A helical minibinder on a bacterial lysozyme

The binder covers a surface formed mainly by two helices of a lysozyme from a Terriglobia bacterium, one near each end of the sequence shown, which may be a single domain of the protein. Alanines and larger hydrophobic side chains lie among charged ones here, and the 64-residue binder meets them chiefly with its second helix.

Target sequence: MDSEEVIARLETFEGRVPHMYRCTGGDVTIGIGHALLAIGDVAALPWMIGNRPAAANEAQADFQKVAAAPMGLVAGKYAGLTQCRLSDSDILQLARTDLESFVTRLSAELRNWNSYPNPVQAALFDMAFNLGIGGLKKFVKLLEAVDSGDWETAAQECHRRGVSEQRNDAVAALFWRAKSTQARAIG

Starting binder: MTPLEKFEKKMDEASELFLENAAEAIEKNKGNPERLKLMLDIIYLIYEGQAYKAIEEYLEDVSQ

The two are predicted to dock like this:
């Protein structure tokens, strides 16, 4: 699985937001879909205000303001509540770290992970990143199809409620690509 | 609508979305051809998913 392709795909669906905002699931979020679940998560990041490092209390204030704001807004609507920003290079590094962490967890939780074709890994990664690994595991028919190499059934069983039609379409296409590659190798 | 008319409409919508997204990606990624390629690959992936869905719906409609 190519890490830069995966990060670019995540950015298409999660955005790249240099300030804290609330995601569709309600979490305070930064960068490319990175959830901030606790004060320690906020403190660990290299926040800037203009050209200076932000103080810890400045980042904490942004987190509190965004967490108290209404859900359901587009990410840009939260910008006015915040002073702190991450640079593009720090956002991309955070995304690379997140990718490595999620792949490690996926390989530990899905016994056959390393045997899955690259497009299947990409599809399952997008689903796990969006839903959590626990949420992905609720897709029993999907995971049975994936373990049996039934990519057509996997494409039919991957639809997520509350996820954009375009994101669901892209994931289904990844499973169809695995079937198309299999057909070419056989024929 | 006939199954063929429904299929054609869905494919027209998918093609229009592809062209809109591709034009935006080209504008936003001037001078960065490696990133442009990644963005266009994703935009095409979305189109591919929409096309497969339209094909499946058409085949189901005509098999009734």
């Amino acid at each position: 699985m190519d890490s830069e392709e995966v990060i670019a795909r995540l950015e298409t669906f999660e955005g790249r937001v240099p300030h804290m905002y609330r995601c569709t699931g309600g979490d305070v979020t930064i960068g490319i879909g990175h959830a901030l679940l606790a004060i320690g998560d906020v403190a660990a990041l290299p926040w800037m205000i203009g050209n200076r490092p932000a103080a810890a209390n400045e980042a904490q204030a942004d987190f509190q303001k965004v967490a108290a704001a209404p859900m359901g807004l587009v990410a840009g609507k939260y910008a006015g509540l915040t002073q702190c920003r991450l640079s593009d290079s720090d956002i991309l590094q955070l995304a690379r770290t997140d990718l490595e962490s999620f792949v490690t967890r996926l390989s530990a939780e899905l016994r056959n992970w390393n045997s899955y074709p690259n497009p299947v890994q990409a599809a399952l990664f997008d689903m796990a990143f969006n839903l959590g690994i626990g949420g992905l595991k609720k897709f029993v028919k999907l995971l049975e199809a994936v373990d049996s190499g039934d990519w057509e059934t996997a494409a039919q069983e991957c639809h997520r409620r509350g996820v954009s039609e375009q994101r669901n379409d892209a994931v289904a296409a990844l499973f169809w690509r695995a079937k198309s590659t299999q057909a070419r190798a056989i024929g | 609508m006939t199954p063929l008319e429904k299929f054609e409409k869905k494919m027209d919508e998918a093609s229009e979305l592809f062209l809109e997204n591709a034009a935006e990606a080209i504008e936003k990624n001037k001078g960065n051809p490696e990133r442009l390629k990644l963005m266009l690959d994703i935009i095409y992936l979305i189109y591919e998913g929409q096309a497969y869905k339209a094909i499946e719906e058409y085949l189901e409609d005509v098999s009734q």

All structures and outcomes are computed, so statements about binding describe the predicted quality of the interface and rest on no experiment. Each step makes one or more substitutions in the parent, the best design so far.

Step 1. L38->F is strongly disfavored by the calculation. In the parent, binder L38 rests against target E5 and A8, whereas the variant cannot be placed reliably on the target. A rigid aromatic ring may be too bulky to lie so close to the target helix. The leucine stays.

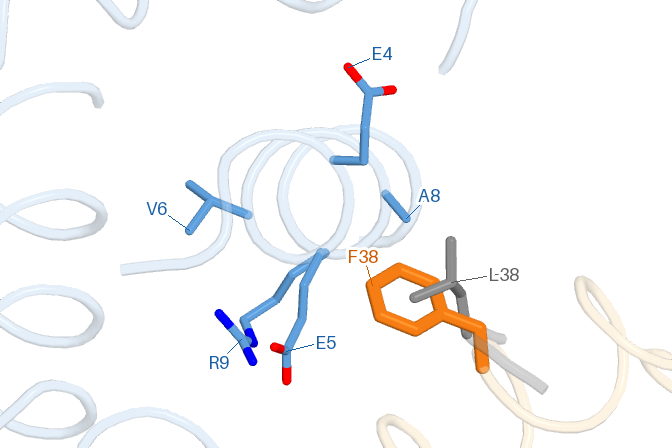
L38->F beside target E5, A8 and R9, with the old side chain gray, the new one orange and target residues blue. Each close-up shows one of several predicted models, with close polar atoms joined by dashes; the description keeps to bonds found in a majority of the models.

Step 2. The calculation is essentially indifferent to V62->I. Near the binder's C-terminus, neither side chain keeps a steady contact with the target, so the extra carbon presumably has nothing to act on. The parent is retained.

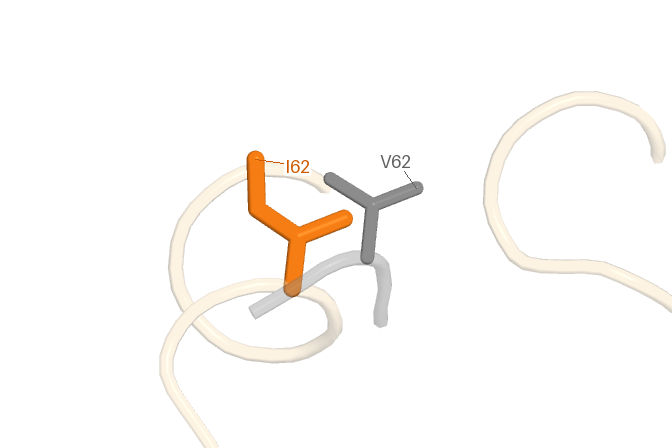
V62->I, with no target residue near enough to draw.

Step 3. With L45->I, the design is heavily disfavored. Binder L45 nestles among target A170, A173, L174 and R177, but its isomer yields no dependable complex. Isoleucine is similarly hydrophobic and branches nearer the backbone, which suggests that this patch selects for shape. L45 is kept.

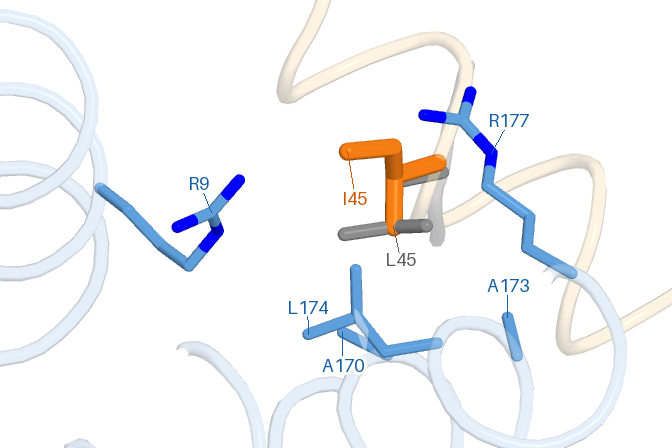
L45->I among target R9, A170, A173, L174 and R177.

Step 4. Together, M39->F, Y44->F and Y52->D are strongly disfavored. Binder M39 and Y44 only graze target T12 and R177, respectively, while binder Y52 lies against target W176. The variant has no well-defined placement and is dropped. Trading an aromatic contact for a short, charged aspartate is a plausible cost, although this step cannot separate the three substitutions.

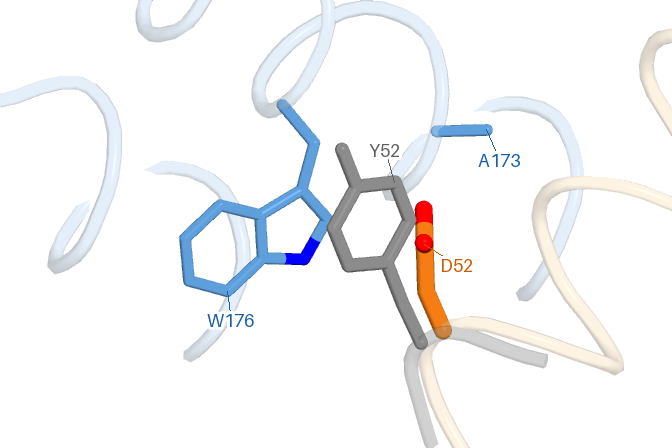
Y52->D beside target A173 and W176.

Step 5. Y44->F alone is neither favored nor disfavored. Removing the hydroxyl gives up only a marginal contact with target R177, and the parent stands. The loss in step 4 therefore probably involves binder position 39, position 52 or both.

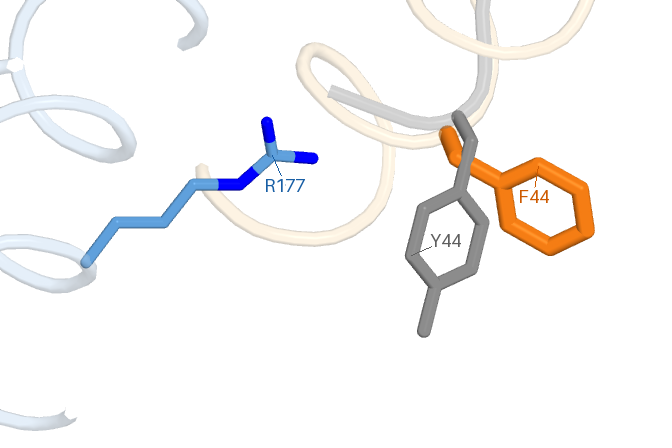
Y44->F near target R177.

Step 6. The calculation favors K53->H. Binder K53 forms salt bridges with target E165 and D169; the histidine both hydrogen-bonds to these residues and lies against them. Elsewhere, binder Y52 gains contact with target A173, binder L17 and Q50 loosen from target Q166 and D169, and binder E57 approaches the like-charged target E165. The compact polar ring may suit the acidic pair well enough in this arrangement to offset those costs. This variant becomes the parent.

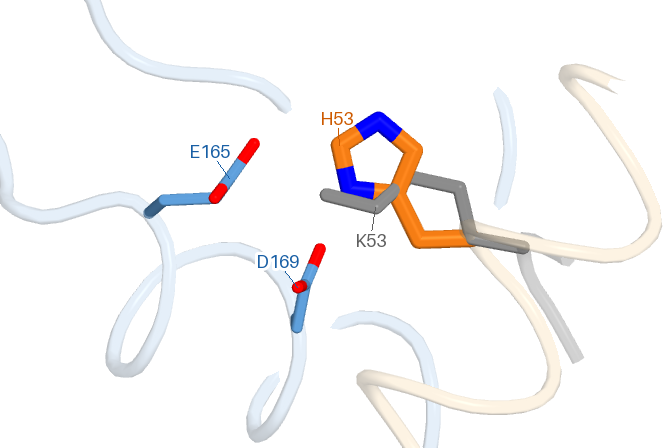
K53->H with target E165 and D169.

Step 7. The combination of L38->M, E48->N and Q50->N is sharply disfavored. In the parent, binder L38 now contacts target E4 and E5, binder E48 pairs with target R177, and binder Q50 skims target Q166 and D169. No reliable complex emerges, and the substitutions are discarded. Neutral asparagine cannot preserve the salt bridge at position 48, though the other changes may also contribute.

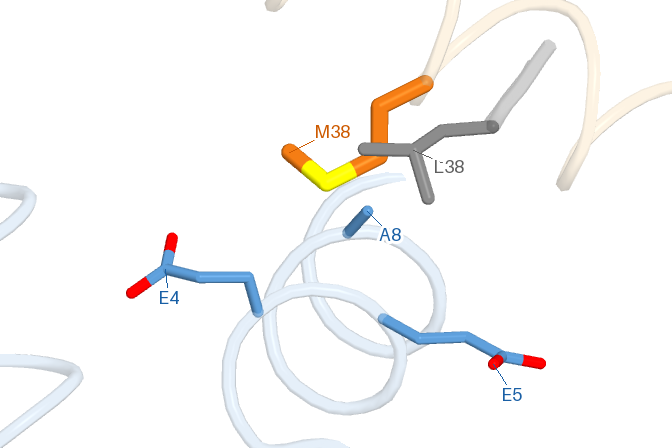
L38->M beside target E4, E5 and A8.

Step 8. R35->K, Y44->H and E48->S, made together, are strongly disfavored by the calculation. They alter two salt bridges, binder R35 to target E11 and binder E48 to target R177, as well as the peripheral position 44. The variant's placement is uncertain, and it is set aside. Lysine keeps its predecessor's charge whereas serine does not, so suspicion again falls on position 48, without proof.

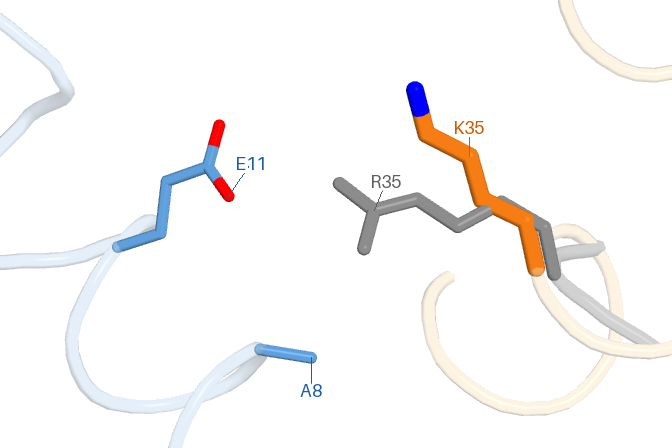
R35->K near target A8 and E11, with the variant laid onto the parent's pose.

Step 9. The calculation heavily disfavors the set M39->Y, I42->M and Y52->T. Binder I42 fits against target A8, R9 and T12, with binder M39 at the edge of that patch, while binder Y52 covers target A173 and W176. The variant finds no convincing fit, perhaps because packing on both target helices changes at once. The parent is unchanged.

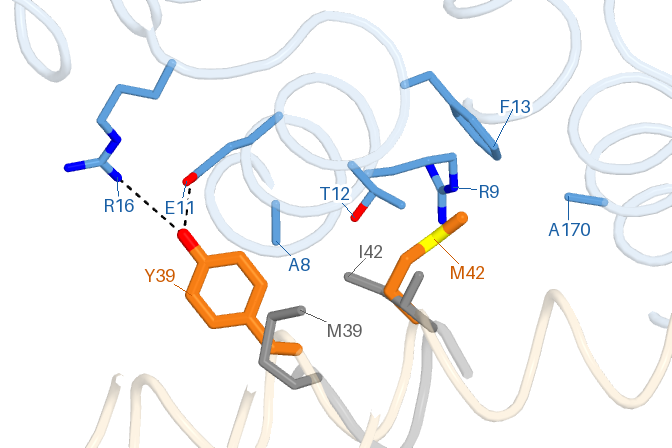
I42->M and M39->Y with target residues including A8, R9, T12 and F13.

Step 10. G49->R is strongly disfavored. Binder G49 lightly touches target D169, A170 and A173, and with arginine there the complex is no longer predicted with confidence. Although the nearby aspartate offers an opposite charge, the helices probably approach too closely to admit a long side chain. Glycine remains.

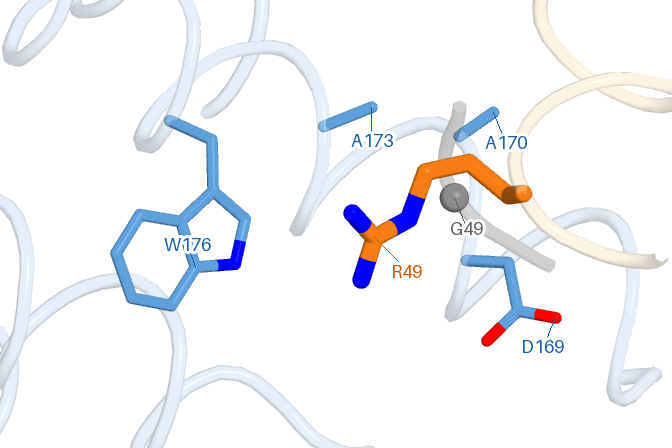
G49->R facing target D169, A170, A173 and W176.

Step 11. A variant carrying I42->S, Y44->E and G49->R is also strongly disfavored, and is not kept. It has no trustworthy placement. The arginine alone suffices for such a result, as step 10 shows, so little can be learned about removing binder I42 from target A8, R9 and T12, or about putting an acid near target R177.

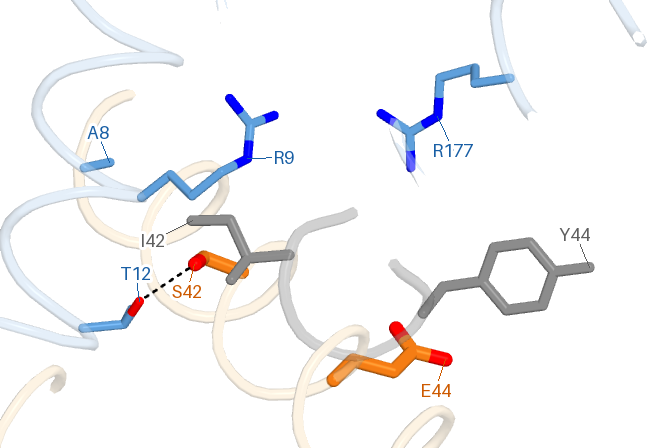
I42->S and Y44->E with target A8, R9, T12 and R177.

Step 12. Together, M39->H, Y44->F and H53->K are favored by the calculation. The binder shifts on the target. Its H39 settles against target T12, which methionine only brushed, and its F44 makes no steady contact. The restored K53 lies on target W176 instead of engaging target E165 and D169.

Binder I42 exchanges target A8 for F13, and binder I46 gains target D169 and A170. Binder L38 leaves target E5, while binder R35 moves away from the like-charged target R16. Since Y44->F alone is neutral and lysine earlier trails histidine, H39 is a plausible driver, but no variant isolates it. All three substitutions pass into the new parent.

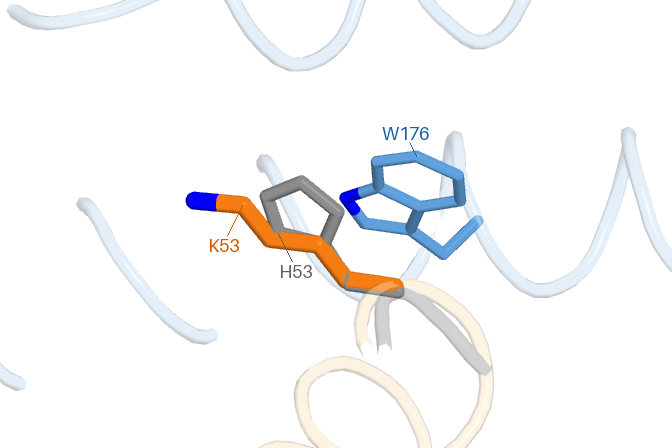
H53->K beside target W176, with the old binder laid onto the new pose.

Step 13. The calculation strongly disfavors E48->K. The salt bridge from binder E48 to target R177 cannot survive the charge reversal, and no reliable complex is found. Lost attraction, probably compounded by repulsion, would explain this result and agrees with steps 7 and 8, which also remove this acid. E48 is retained.

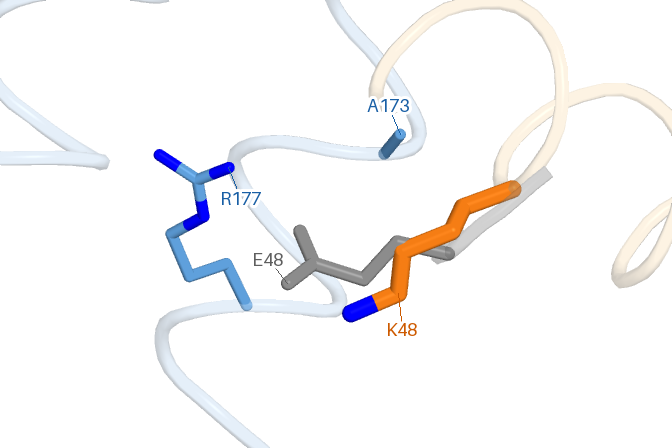
E48->K near target A173 and R177.

Step 14. E56->N is heavily disfavored. In the parent, binder E56 lies along target W176 and K179 and forms a salt bridge with the latter; asparagine keeps only the tryptophan contact. The binder shifts, regaining some earlier contacts but losing those of its H39, I42 and I46 with target T12, F13 and D169, respectively. The shorter side chain may lack the reach to hold the parent's arrangement, and it is not adopted.

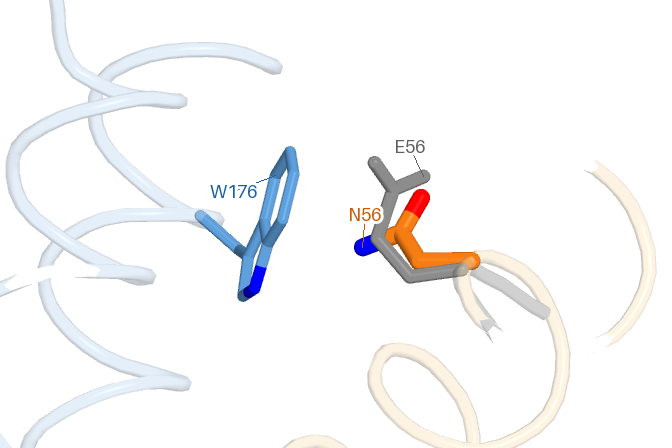
E56->N beside target W176, with the old binder laid onto the new pose.

Step 15. E56->F is favored by the calculation. Phenylalanine gives up the salt bridge but stays against target W176 and K179 and extends to target S180 and A183. Binder N21, on the first helix, gains a hydrogen bond to target Q166, while binder Y52 loses one to target S180. Taken with step 14, this suggests that broad packing at position 56 can more than replace a charge pair. The substitution is kept.

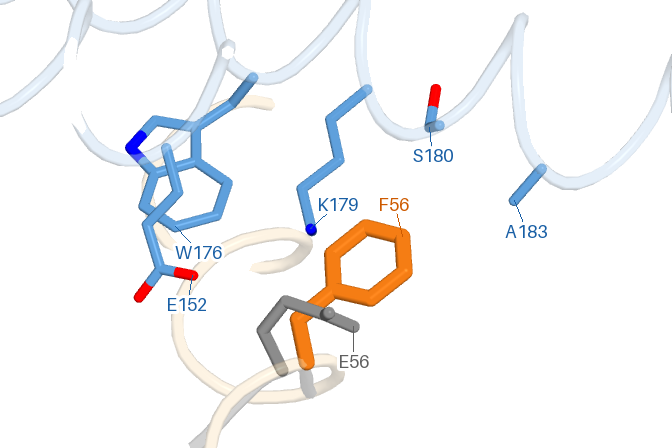
E56->F with target E152, W176, K179, S180 and A183.

The design from step 15 is the best overall. It differs from the start by M39->H, Y44->F and E56->F, is strongly favored over it, and has a confidently predicted interface.

Final binder: MTPLEKFEKKMDEASELFLENAAEAIEKNKGNPERLKLHLDIIFLIYEGQAYKAIFEYLEDVSQ

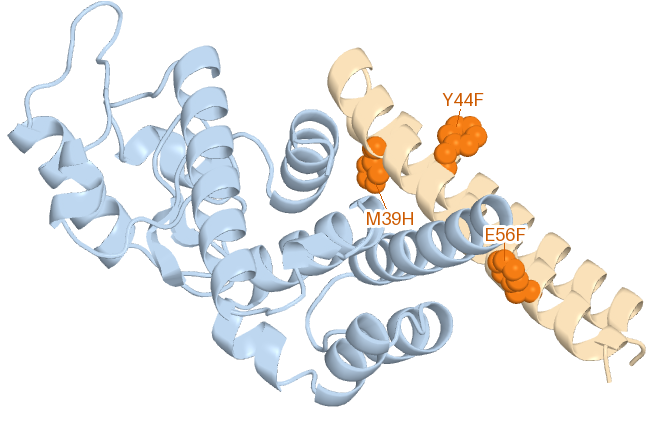
The final complex, with the target pale blue, the binder pale orange and side chains that differ from the start as orange spheres.

On this target, the predictions favor a helix with an aliphatic face. Binder L38 and I42 cover the target's N-terminal helix, binder I46 covers the C-terminal one, and binder L45 spans both. Leucine is preferred to the alternatives tried singly at 38 and 45, whereas the case for I42 and I46 rests mainly on their modelled contacts.

Around this core, the predictions favor an acid at binder position 48 opposite target R177, minimal bulk at 49, and a side chain at 56 large enough to cover target W176 and K179, with phenylalanine the best tried. Binder H39 and Y52 belong to the favored arrangement, although neither is tested alone. The choice between histidine and lysine at 53 appears to depend on context, and conservative changes at 44 and 62 matter little. The changes to avoid in the binder are aromatic bulk at 38, branching near the backbone at 45, a positive charge at 48, a long side chain at 49 and a short polar one at 56.